Student: The target is an acyl-CoA thioesterase from Streptomycetaceae: MTPADAPATAVGTVRRRIEHVDTDASGVVHFSRYVSLLETFVLDHFEEHGAGLARIAELGADLAVTELTVRYRRPGAYRDPIVGEVVVEHVGAARVRVAASLLREETNGSRTELASGTLTFAAVHPTTGGPVPLPPTVRHTLKGITPDAARHDTAAH
The starting design is an 89-residue minibinder: MPVYVRTVRSTPEKIVFDVRFGRLTAYAVYRGGEVDFTVYHPDGRKVRIYGPAPPMDTHRERHAHLRDEAKEFIRLAASFPRIRDEGAR
How does it sit?

Tutor: Every structure and binding effect here is computed rather than measured. The binder's fifth strand pairs with target residues Thr66 to Tyr72 through backbone hydrogen bonds. Its helix lies against the target's His30, Phe31, Ser32 and Val35, and the following loop reaches target Leu63 to Val65.

Student: What happens with methionine in place of the binder's Lys46, threonine in place of Val47, alanine in place of Arg48 and glutamine in place of Leu76?

Tutor: The first three line the paired strand, with Lys46 salt-bridging target Glu67, while Leu76 touches target Ser32 and Ser36. This mutant is predicted to bind worse than the start, which remains the incumbent. It has no reliable placement, so contacts cannot explain the loss.

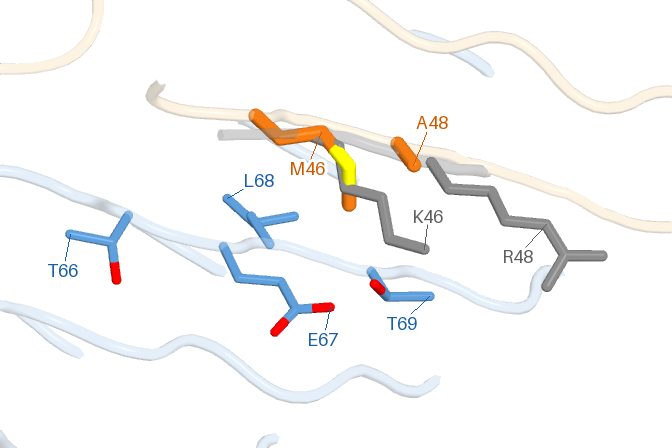
Methionine in place of Lys46 and alanine in place of Arg48 beside target Thr66 to Thr69, with old side chains gray, new ones orange and target residues blue. Only one of the repeated predictions is pictured each time, with dashes for its possible hydrogen bonds; a bond that most other predictions lack is treated as absent in the text.

Student: And phenylalanine in place of Leu76, by target Ser32 and Ser36?

Tutor: It is predicted to bind better and becomes the incumbent. The ring touches target Ser32 and Val35, probably covering that valine's nonpolar surface more fully.

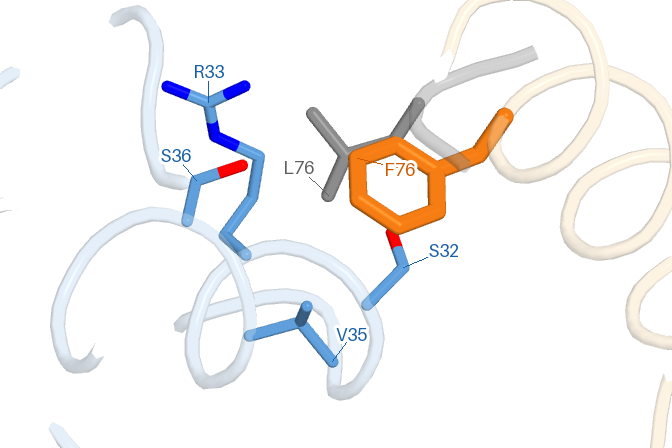
Phenylalanine in place of Leu76, near target Ser32, Val35 and Ser36.

Student: What about arginine in place of Lys46 and glutamate in place of Tyr50?

Tutor: Both old residues pair with the target strand, and Tyr50 lies across its Thr69, Val70 and Arg71. Predicted binding is worse. The pairing survives and Arg46 salt-bridges target Glu67, but Glu50 rests against Arg71 alone, so lost ring contact may be the cost.

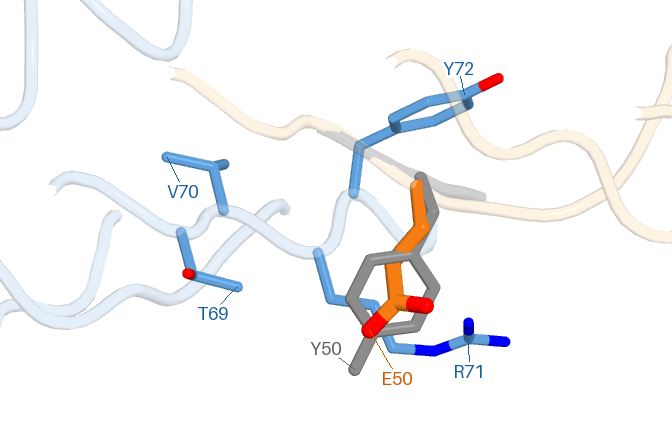
Glutamate in place of Tyr50, beside target Thr69 to Tyr72.

Student: Suppose we have valine in place of Tyr50, leucine in place of Phe73, glutamate in place of Arg82 and leucine in place of Ile83?

Tutor: On the target, Tyr50 covers the strand, Phe73 touches Phe31 and Ser32, Arg82 salt-bridges Asp62, and Ile83 meets Ala64 and Val65. The mutant is predicted to bind far worse. The binder shifts, several nonpolar contacts disappear, and Glu82 approaches target Glu39. Poorer packing and charge repulsion may both contribute.

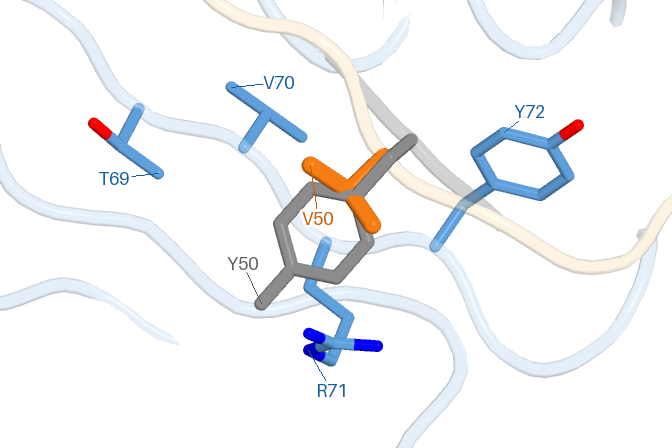
Valine in place of Tyr50, beside target Thr69 to Tyr72.

Student: How about tryptophan in place of Glu34 and leucine in place of Arg84?

Tutor: Glu34 salt-bridges target Arg71, and Arg84 grazes target Asp62. This pair is predicted to bind worse. Trp34 rests against Arg71, while Leu84 brushes target Ala64 and Val124, plausibly too little to repay the lost charge pairing.

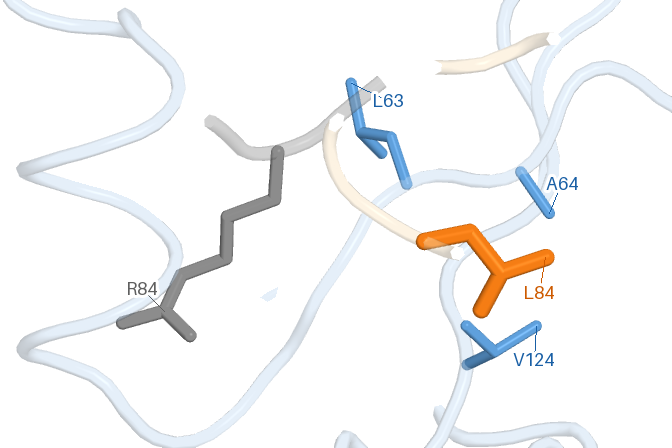
Leucine in place of Arg84 near target Ala64 and Val124, with the old binder overlaid on the new pose.

Student: What of lysine in place of Arg45, glutamine in place of Tyr50, asparagine in place of Gly51 and alanine in place of Glu72?

Tutor: The first three lie along the target strand, and Glu72 hydrogen-bonds to target His30. Far worse binding is predicted. No dependable pose emerges, and no single mutation can be blamed.

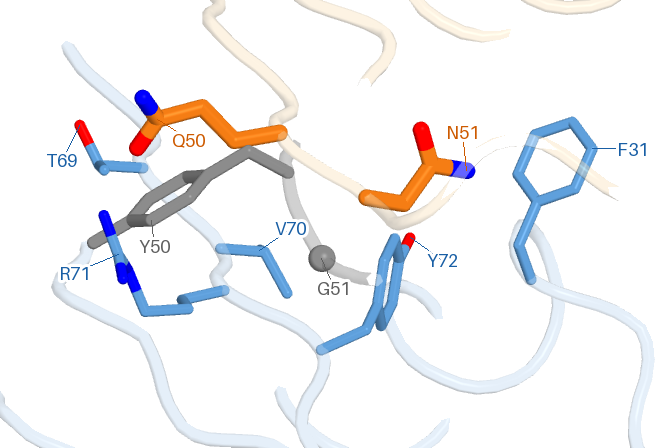
Glutamine in place of Tyr50 and asparagine in place of Gly51, near target Phe31 and Thr69 to Tyr72.

Student: And isoleucine in place of Phe37, which touches target Phe31?

Tutor: Predicted binding is about the same, so the incumbent stays. Isoleucine keeps that contact, suggesting that a ring is unnecessary here.

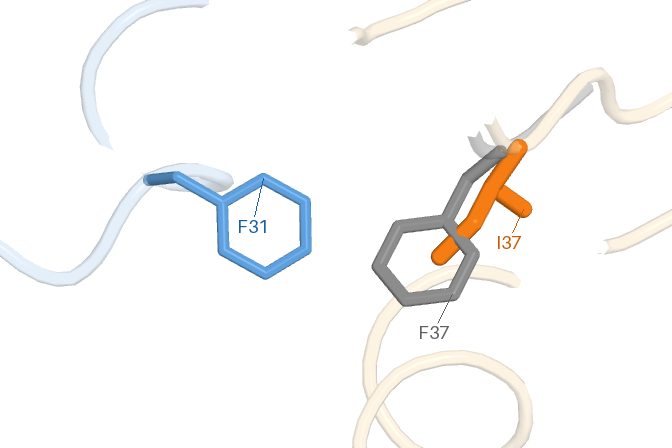
Isoleucine in place of Phe37, beside target Phe31.

Student: What about phenylalanine in place of the binder's Val35, which grazes target Tyr72?

Tutor: That mutant is predicted to bind worse. The ring finds no consistent target contact and may fit poorly, though the contacts leave the cause unclear.

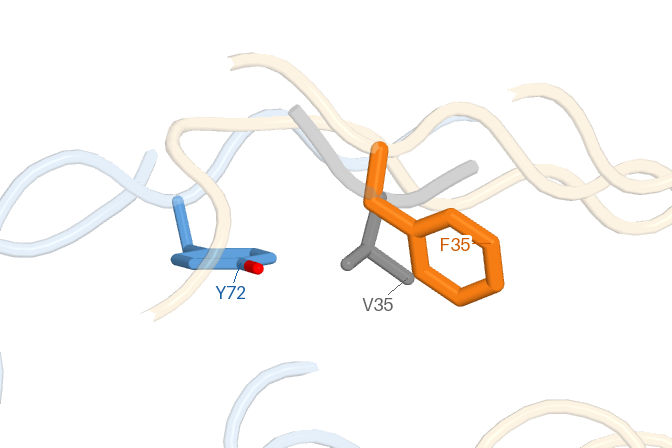
Phenylalanine in place of binder Val35, near target Tyr72.

Student: How about leucine in place of Phe37, valine in place of Arg48, tryptophan in place of Phe73 and histidine in place of Arg82?

Tutor: Both phenylalanines touch target Phe31, Arg48 pairs with the target strand, and Arg82 salt-bridges target Asp62. The prediction is for worse binding. Leu37 and Val48 preserve their predecessors' contacts, but Trp73 trades target Phe31 for Val35, and His82 trades the salt bridge for a bond to target Leu63's backbone. Either exchange might matter.

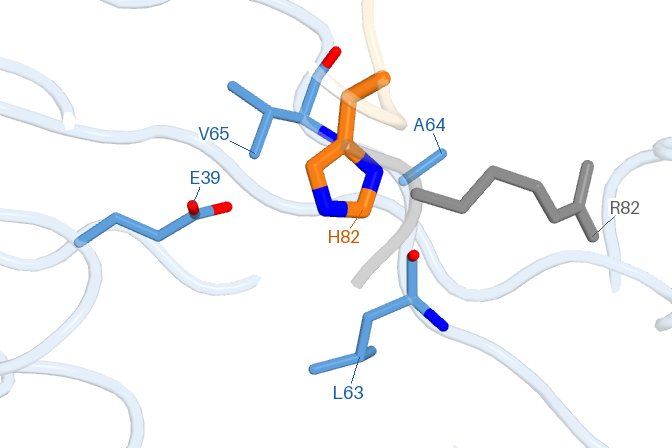
Histidine in place of Arg82 near target Leu63 to Val65, with the old binder overlaid on the new pose.

Student: And serine in place of Glu69?

Tutor: Glu69 hydrogen-bonds to target His30 and touches Phe31. The serine mutant is predicted to bind better and takes over as incumbent. It keeps only the Phe31 contact, so the contacts offer no clear explanation.

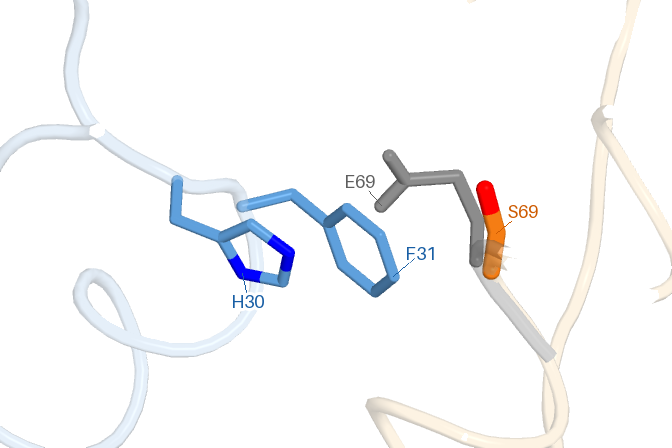
Serine in place of Glu69, beside target His30 and Phe31.

Student: What about proline in place of Gly51, which skims target Arg71 and Tyr72?

Tutor: It is predicted to bind far worse. Proline only brushes target Phe31 and Tyr72, and the binder's Pro52 loses its backbone hydrogen bond to Tyr72. The constrained backbone probably distorts the strand's end.

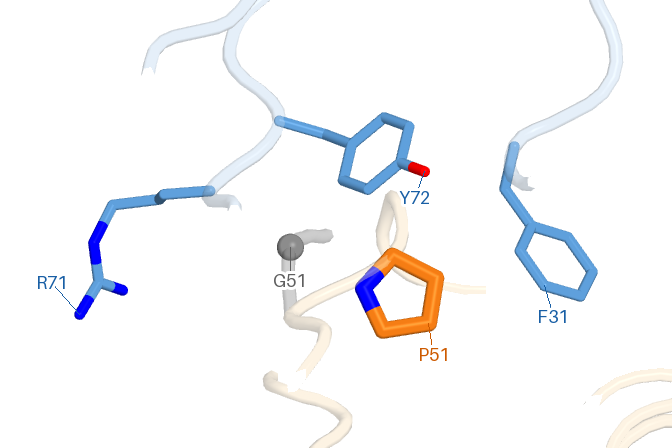
Proline in place of Gly51, near target Phe31, Arg71 and Tyr72.

Student: And phenylalanine in place of that same Gly51?

Tutor: Predicted binding is again far worse. The ring reaches target Tyr72, but the binder shifts and the same hydrogen bond goes. Together, these mutants suggest a need for glycine's small size or backbone freedom.

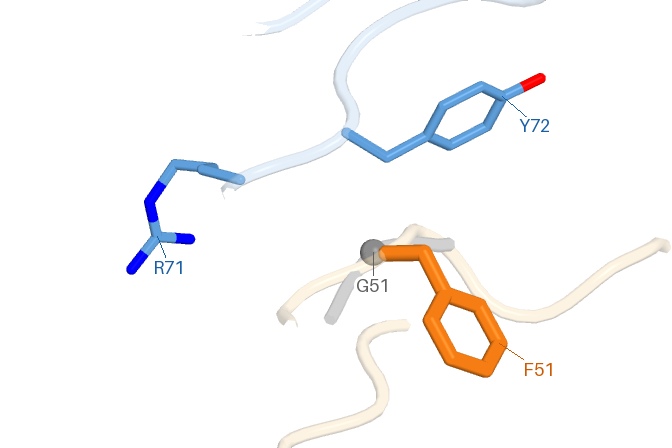
Phenylalanine in place of Gly51, near target Arg71 and Tyr72.

Student: What of phenylalanine in place of Ile83 and tryptophan in place of Glu86?

Tutor: In the incumbent's loop, Ile83 grazes target Val65, and Glu86 has no lasting target contact. This mutant is predicted to bind far better and becomes the incumbent. Phe83 still only grazes Val65, whereas Trp86 hydrogen-bonds to target Asp62 and nestles among Leu63, Ala64, Val124, Pro126 and Gly129. Binder Arg84 also gains a salt bridge to Asp62. The indole's broad face and NH donor seem suited to this patch, though neither mutation is tested alone.

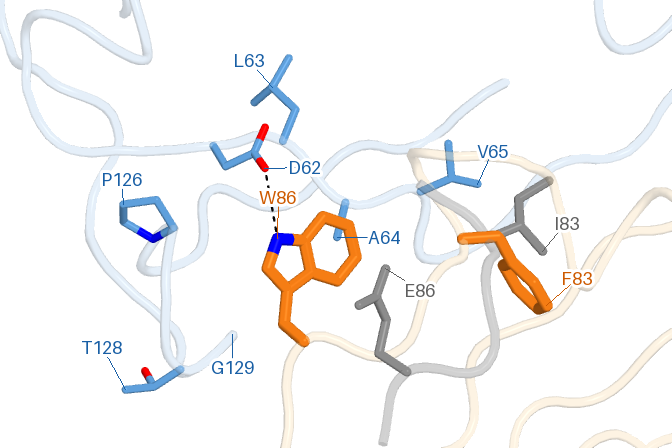
Tryptophan in place of Glu86 and phenylalanine in place of Ile83 near target Asp62 to Val65 and Pro126, with the old binder overlaid on the new pose.

Student: How about phenylalanine in place of Val47, which touches target Leu68?

Tutor: Predicted binding is essentially unchanged, and the incumbent stays. The ring adds contact with target Val35, while binder Arg82 switches its salt bridge from target Asp62 to Glu39 and loses a hydrogen bond. The changes may offset each other.

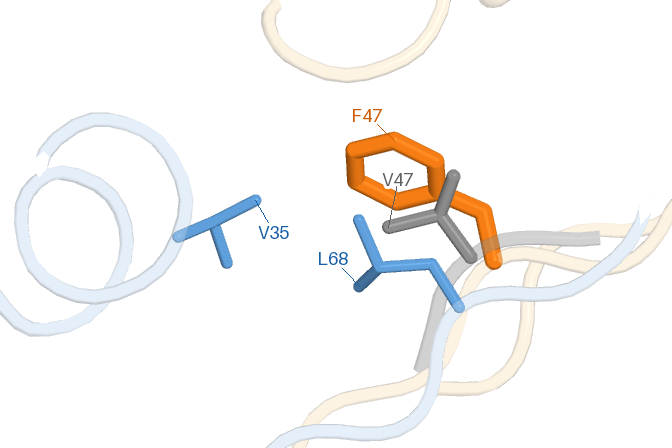
Phenylalanine in place of Val47, near target Val35 and Leu68.

Student: And isoleucine in place of Phe37, alanine in place of Val47, arginine in place of Ser69 and methionine in place of Ala77?

Tutor: Phe37 and Ser69 touch target Phe31, Val47 touches target Leu68, and Ala77 makes no regular target contact. The combination is predicted to bind better and is carried forward. Those contacts persist, Met77 brushes Leu68, and binder Arg82 salt-bridges target Glu39. Alanine and methionine might repack together, but their individual effects are unresolved.

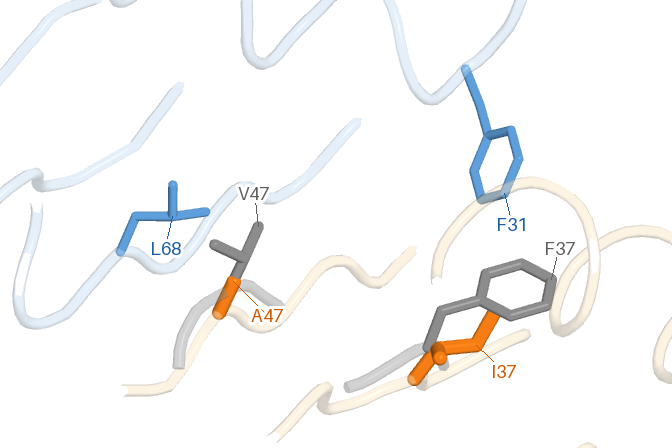
Isoleucine in place of Phe37 and alanine in place of Val47, near target Phe31 and Leu68.

Student: Which design ranks highest overall?

Tutor: That one, which is predicted to bind far better than the start. It carries Ile37, Ala47, Arg69, Phe76, Met77, Phe83 and Trp86: MPVYVRTVRSTPEKIVFDVRFGRLTAYAVYRGGEVDITVYHPDGRKARIYGPAPPMDTHRERHAHLRDRAKEFIRFMASFPRFRDWGAR

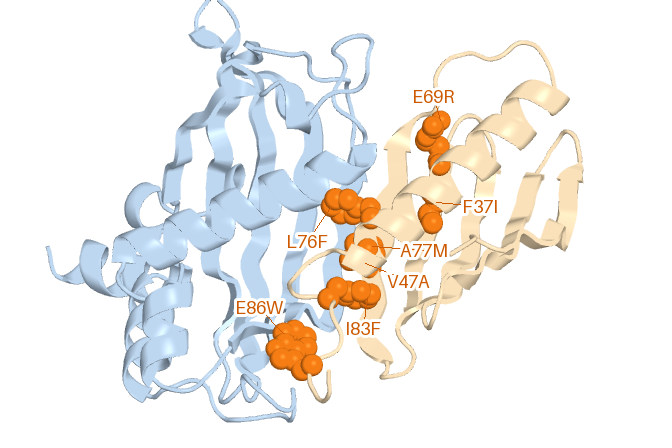
The final complex, with the target pale blue, the binder pale orange and side chains differing from the start as orange spheres.

Student: So what does this target want from a binder?

Tutor: The predictions favor a strand paired through binder positions 46, 48 and 50, with tyrosine at 50 and glycine at 51. They favor nonpolar side chains at 37 and 49 against target Phe31, and phenylalanines at 73, 76 and 80 around target Val35. Binder positions 47 and 69 accept varied sizes.

With less certainty, because the mutations come in groups, they favor Trp86 between target Asp62 and Pro126, Glu34 opposite target Arg71, and arginines at 82 and 84 near target Glu39 and Asp62. They disfavor proline or bulk at binder position 51, phenylalanine at 35, and probably an acidic residue at 82 or loss of the ring at 50.